# Minibinder mutations against a Streptomyces immunity protein

The target was the Immunity protein 35 domain-containing protein from Streptomyces.

Target sequence: MTNELDTASAAAQETLERSAAELVRLQVVRELRATHGLVYRALDGMEPPYLVAWEGRFVGEVHRHGPAYLHSWYVLPYGDDEEPTAEAPDFNGRPFGTARAAAASLKPGQA

Starting binder: MLTLKSVEYAKKNFELREAVLMLNIYSYEKGVSSKEVRRKYREGLKEGKSKRETVIDIMREIARR

This is the structural model for those sequences.
């Protein structure tokens, strides 16, 4: 039987390592909540992926994948529970040509 | 590349965030529409599977094609 303190200590250490990265993400998301309209921002420097907000609400991420000359941007939507979801907006499954177009696709439904 | 080997690597090593991204990239490369992916995802959730488990299973199915 693992005592609760030893289990909590091991879980806390693993959580701290992952939490450092997550704290950076939370900081960026918090800053995005103060924005208006469609805004996207890199976690670190100017490099993708970008975290995307619409009207101050975090809606997902945009990622570049593939050779640079293809300019292929893929979306990673987040649902209302703030978790990643495979319920992407209804588009033809194509990557986007720009980060802005990919970010725009994450705006909540226009229906 | 979406192969059965790469899917098993993702099952062992990827959290939900990375798995969904992999699915979005490689379902397109395999010619599977986002509508079909969305339908399969909803079906998996209705069966009581977790989001992560569902995403992995979809990729496994696509990899077999």
């Amino acid at each position: 039987m693992t005592n609760e303190l030893d289990t909590a200590s091991a879980a806390a250490q693993e959580t701290l390592e992952r939490s450092a990265a997550e704290l950076v993400r939370l900081q960026v998301v918090r800053e995005l909540r103060a924005t208006h309209g469609l805004v996207y921002r890199a976690l670190d420097g100017m490099e993708p992926p970008y975290l995307v907000a619409w009207e101050g609400r975090f809606v997902g991420e945009v990622h570049r994948h593939g050779p640079a000359y293809l300019h292929s941007w893929y979306v990673l939507p987040y649902g209302d529970d703030e978790e990643p979801t495979a319920e992407a907006p209804d588009f033809n499954g194509r990557p986007f040509g720009t980060a802005r177009a990919a970010a725009a696709s994450l705006k909540p439904g226009q229906a | 590349m979406l192969t059965l080997k790469s899917v098993e690597y993702a099952k062992k090593n990827f959290e939900l965030r990375e798995a969904v991204l992999m699915l979005n990239i490689y379902s397109y490369e395999k010619g599977v529409s986002s509508k079909e992916v969305r339908r399969k995802y909803r079906e998996g959730l209705k069966e009581g599977k977790s989001k992560r488990e569902t995403v992995i299973d979809i990729m496994r199915e696509i990899a077999r094609r």

All structures and outcomes here were computed, and none was measured.

## Helix 2 and its neighbours on helix 3

Step 1 put Leu21Pro + Leu23Trp into helix 2 of the starting binder, the first baseline. Leu21 had rested against target His63, while Leu23 grazed target Ala86. Predicted binding went down sharply. No reliable pose emerged, so new contacts could not be read. Proline may have disrupted the helix, though the tryptophan's part could not be separated.

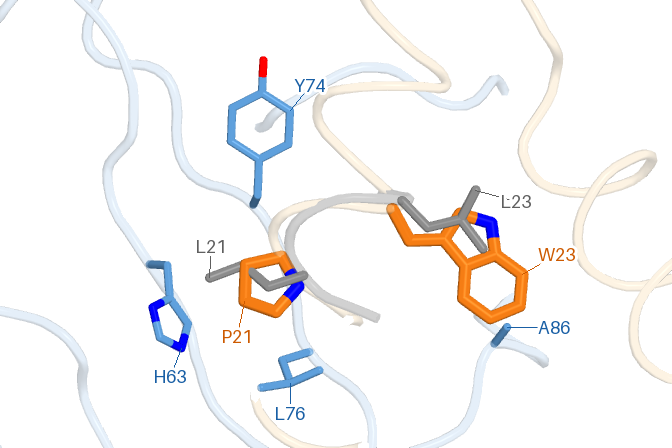
Leu21Pro + Leu23Trp laid onto the baseline pose, with old side chains gray, new ones orange and target His63, Tyr74, Leu76 and Ala86 blue. In every panel, a dashed line is a polar contact in that particular model; the text goes by what most predictions agree on, which may be fewer bonds.

Step 2 was Glu29Arg + Val37His. Glu29 on helix 2 had brushed target His65, and Val37 on helix 3 had brushed target Ala86. The pair rendered the binder less potent in the prediction. Arg29 skimmed target His65 and Tyr74, His37 lay against target Phe91, and binder Arg17 lost its packing on target Leu76. These changes did not single out a cause.

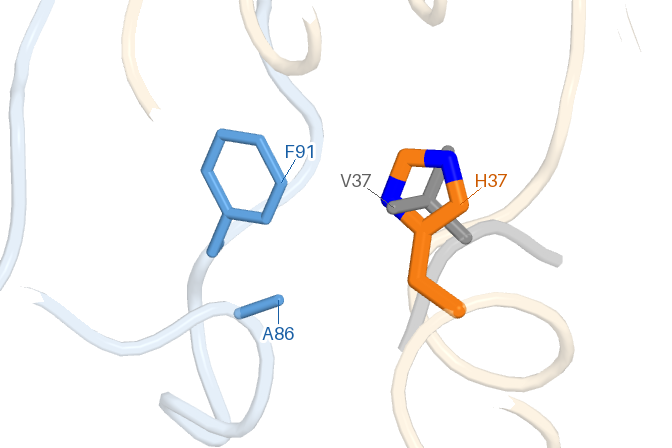
Val37His with target Ala86 and Phe91.

Step 3 tried Arg17Thr + Leu23Arg. Arg17, on helix 2, had formed a salt bridge with target Glu61 and leaned on Glu61 and Leu76, close to the like-charged target Arg25. Leu23 had only its faint touch on target Ala86. Were the binder to take on both, the predicted result would be a large loss of binding. The complex could not be placed with confidence. Threonine is short and uncharged, making loss of the salt bridge a plausible contributor.

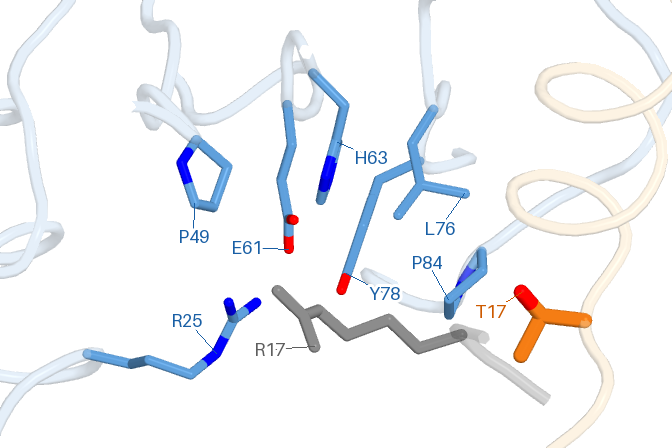
Arg17Thr laid onto the baseline pose, with target Arg25, Glu61 and Leu76.

Step 4 combined Arg17Ile + Arg38Gln. Arg17 had paired with target Glu61, while Arg38 on helix 3 had lain along target Glu87 and hydrogen-bonded to the Ala88 backbone. For this variant, predicted affinity declined steeply. There was no trustworthy pose. Removing two positive charges facing acidic residues may have been costly, but the share of each was unknown.

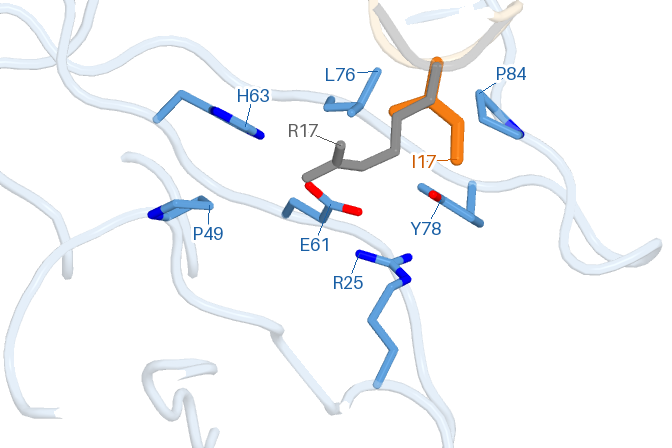
Arg17Ile laid onto the baseline pose, with target Glu61, Leu76 and Pro84.

## Helix 2 along the target's strands and loops

Step 5 made Tyr28Phe alone, at a helix 2 ring that had sat against target Gly93, Arg94 and Pro95. The binder ended up binding about as well as before in the model. Phe28 kept the same partners, suggesting that the ring did the packing and the hydroxyl added little. The baseline kept its tyrosine.

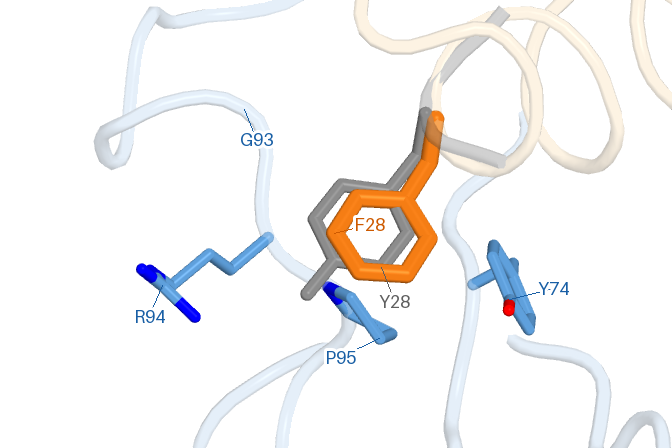
Tyr28Phe with target Gly93, Arg94 and Pro95.

Step 6 was Leu21Lys + Glu29Val, replacing the leucine against target His63 and the glutamate at the edge of target His65. Once these were introduced, the predicted interaction weakened greatly. No dependable pose was found. Lysine may have brought charge to a spot suited to nonpolar packing, and valine is a poor helix former, but neither was tested alone.

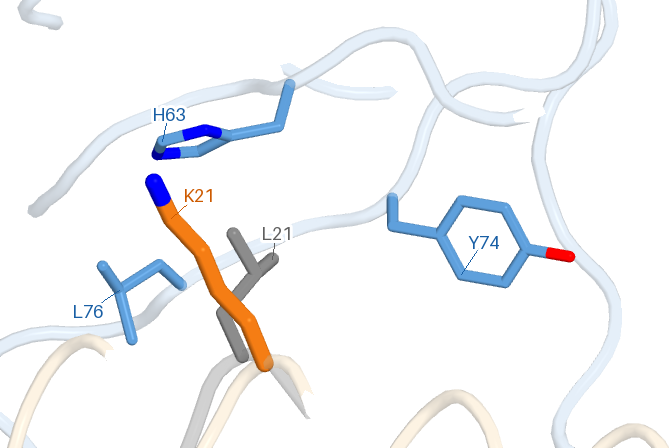
Leu21Lys laid onto the baseline pose, with target His63, Tyr74 and Leu76.

Step 7 joined Leu21Pro + Tyr28Phe, at the residues covering target His63 and the target's Gly93 to Pro95 loop. Computed binding went down heavily, and the binder had no settled placement. Since Tyr28Phe alone had been neutral, the proline was the likely cause. It lacks the backbone NH needed to continue a helix's hydrogen bonding.

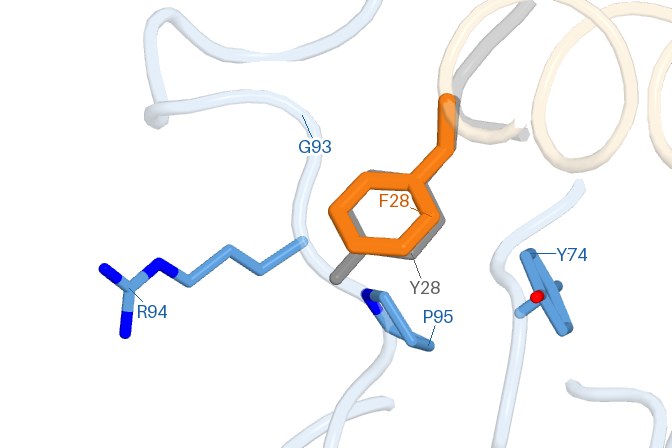
Tyr28Phe laid onto the baseline pose, with target Gly93, Arg94 and Pro95.

Step 8 tested Arg17Gln by itself, at the residue that bridged to target Glu61 and leaned on target Leu76. The mutation rendered the modelled binder far less potent. The pose shifted, leaving Gln17 in only glancing contact with target Glu61, Leu76 and Pro84. Together with the threonine and isoleucine variants, this suggested that arginine's charge and reach helped anchor the helix.

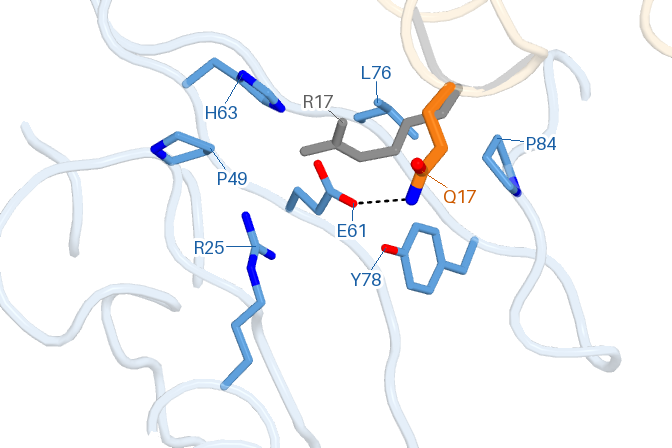
Arg17Gln with target Glu61, Leu76 and Pro84.

## Helices 2 and 3 beside the long target loop

Step 9 was Tyr26Leu + Tyr41Met. Tyr26 on helix 2 had grazed target His65, and Tyr41 on helix 3 had covered target Ala86 and Glu87. Taking on both would, by the prediction, bring a large loss of binding. Leu26 made no lasting contact, Met41 held only Ala86, and binder Arg42 lost its salt bridge to Glu87. A broad ring at position 41 may have supported that bridge, although Tyr26Leu could also have mattered.

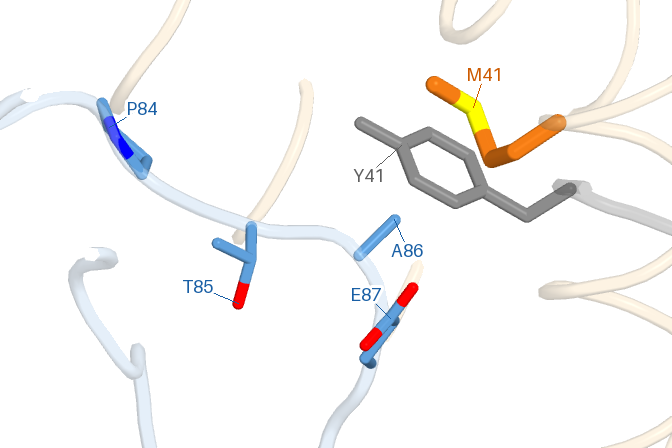
Tyr41Met with target Ala86 and Glu87.

Step 10 paired Leu21Phe + Ser34Arg. Leu21 had rested on target His63, while Ser34 on helix 3 had skimmed target Pro89, Asp90, Phe91 and Gly93. For this variant, computed affinity held roughly steady. Phe21 spread across target His63, Tyr74 and Leu76, and Arg34 just reached target Asn92. Binder Arg17 and Asn24 picked up target Pro84 and Asn92 respectively, but binder Ile25 left target His65. Position 21 apparently had room for a larger nonpolar group. Neither mutation was kept.

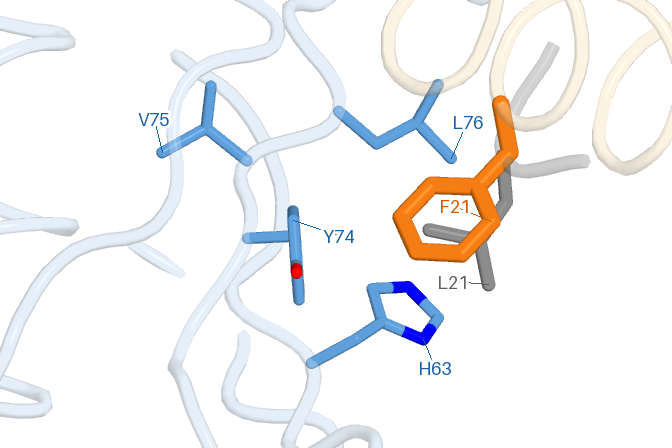
Leu21Phe with target His63, Tyr74 and Leu76.

Step 11 made Lys35Arg, at a helix 3 residue with no consistent target partner. The binder was predicted to bind about as well as before. Arg35 made only a fleeting approach to target Asp90, probably too peripheral to matter. The starting binder remained the baseline.

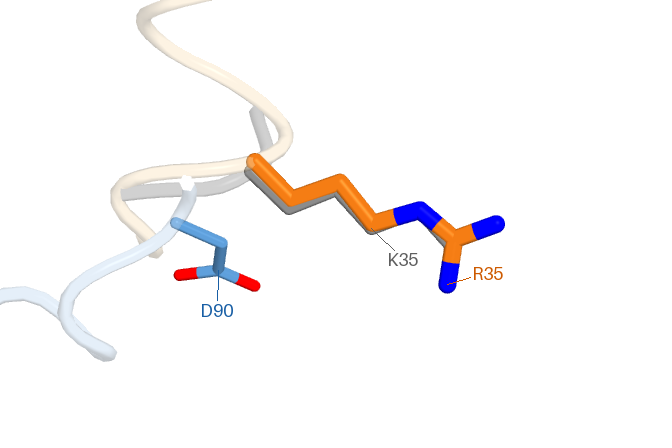
Lys35Arg with target Asp90.

## Position 24 and the residues around it

Step 12 tried Asn24Tyr + Glu29Gln. Asn24, on helix 2, had hydrogen-bonded to the backbone of target Val75, and Glu29 had brushed target His65. With these introduced, the modelled interaction weakened. Tyr24 nonetheless packed against target Pro77, Ala86 and Ala88 and hydrogen-bonded to the backbone of Thr85, Ala86 and Ala88, while Gln29 had no regular partner. The richer contacts did not explain the decline, and either mutation could have been responsible.

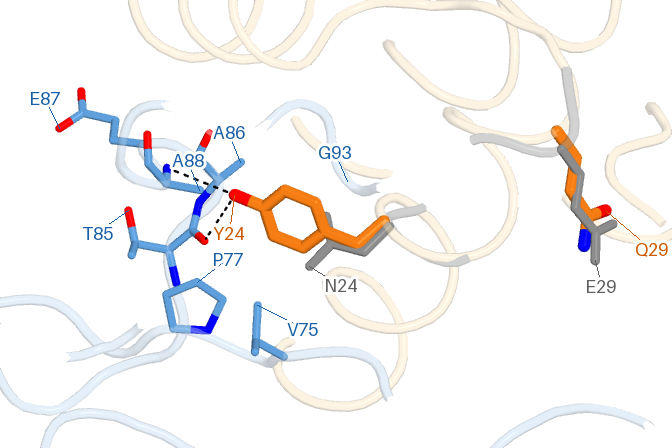
Asn24Tyr + Glu29Gln with target Val75, Pro77, Thr85, Ala86 and Ala88.

Step 13 was Asn24Met alone, again replacing the side chain bonded to the target's Val75 backbone. Predicted binding went up. Met24 settled against target Pro77 and Ala86, while binder Arg17 kept its salt bridge to target Glu61 but no longer packed on Glu61 or Leu76. A medium-sized nonpolar side chain seemed to suit this nonpolar patch better than a polar amide. This variant became the baseline.

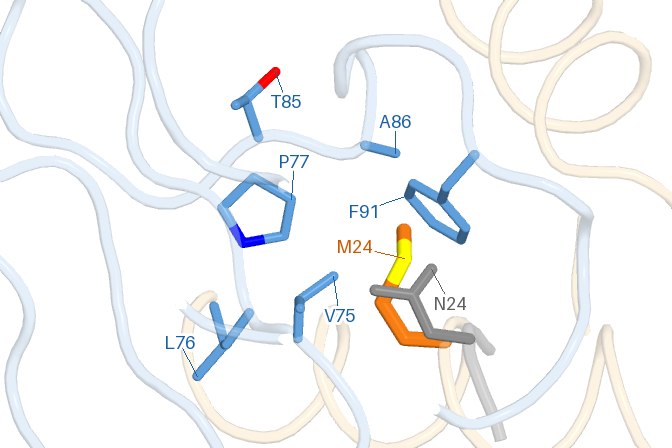
Asn24Met with target Val75, Pro77 and Ala86.

Step 14 applied Val20Arg + Met24Val to that baseline. Val20 on helix 2 had nestled against target Leu76, Pro84 and Thr85, and Met24 against target Pro77 and Ala86. The pair rendered the binder much less potent in the model, with no credible pose. Arginine may have crowded a largely nonpolar site, or valine may have been too short to replace methionine.

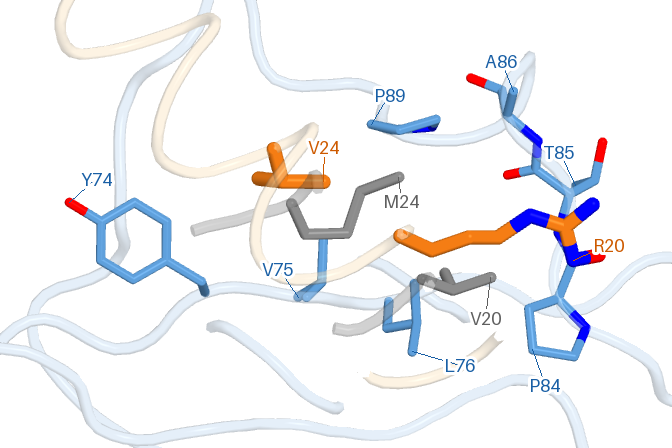
Val20Arg + Met24Val laid onto the baseline pose, with target Leu76, Pro84, Thr85 and Ala86.

Step 15 was Leu23Val + Arg38Asn. Leu23 had grazed target Ala86. In this baseline, Arg38 had a salt bridge to target Asp90 as well as its contacts with Glu87 and the Ala88 backbone. Were the binder to adopt both, the expected result would be a loss of binding. Val23 lost its contact, and Asn38 held Glu87 and Ala88 but gave up the bridge, a possible cause. Binder Leu2, Tyr9 and Ala10 newly met target Leu23, Leu26 and Glu22 respectively, evidently without making up the difference. The Met24 baseline stayed.

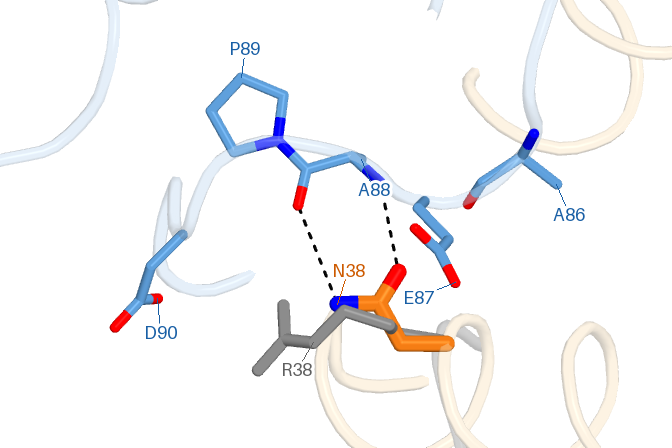
Arg38Asn with target Glu87, Ala88 and Asp90.

Step 16 combined Met24Leu + Tyr41Trp. Met24 had sat on target Pro77 and Ala86, and Tyr41 on target Ala86 and Glu87. For this variant, predicted affinity improved. Leu24 kept methionine's partners, Trp41 extended its coverage to target Thr85, and binder Arg17 was no longer close to target Arg25. The larger ring, leucine's fit or reduced repulsion might each have helped, so neither mutation could take sole credit. Both were carried forward.

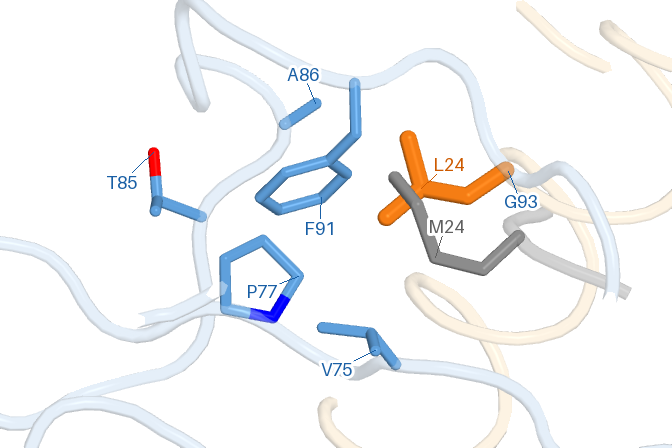
Met24Leu with target Pro77, Thr85 and Ala86.

## What the target wants from a binder

The best design overall carried Asn24Leu + Tyr41Trp relative to the start. It was predicted to bind better, with a confidently modelled interface.

Final binder: MLTLKSVEYAKKNFELREAVLMLLIYSYEKGVSSKEVRRKWREGLKEGKSKRETVIDIMREIARR

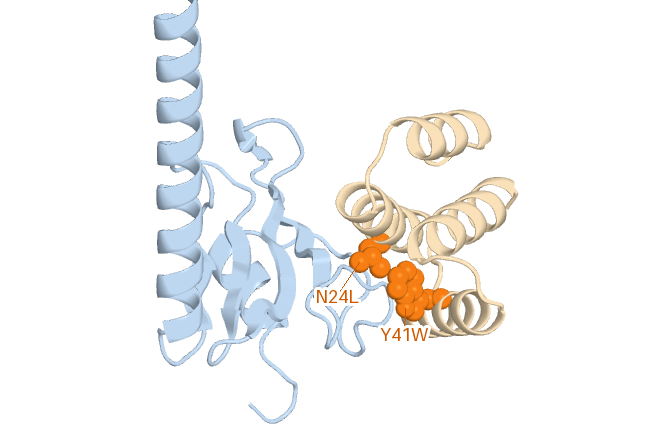
The whole final complex, with the target pale blue, the binder pale orange and side chains that differ from the start as orange spheres.

The predictions favored a largely nonpolar face on binder helix 2: Leu16 on target Pro84, Val20 on Leu76 and Pro84, leucine or perhaps phenylalanine at 21 on His63 and Leu76, and Ile25 on Tyr74. Position 24 did best with methionine or leucine against target Pro77 and Ala86. Aromatic rings suited binder position 28, over target Gly93 to Pro95, and position 41, over target Thr85 to Glu87.

Around this face, the models favored positive side chains, with the clearest evidence for binder Arg17 opposite target Glu61. Binder Arg38 held the target backbone at Ala88 and Pro89, Arg42 paired with target Glu87, and Lys51 on helix 4 paired with target Asp81 and Glu83. Binder positions 16, 25, 42 and 51 were never mutated, so their roles rested on contacts alone.

The predictions argued most firmly against replacing Arg17 with a neutral residue or putting proline at 21. More tentatively, because these mutations came in pairs, they disfavored positive charge at 20 or 21, valine or tyrosine at 24, and the loss of Arg38 or the ring at 41.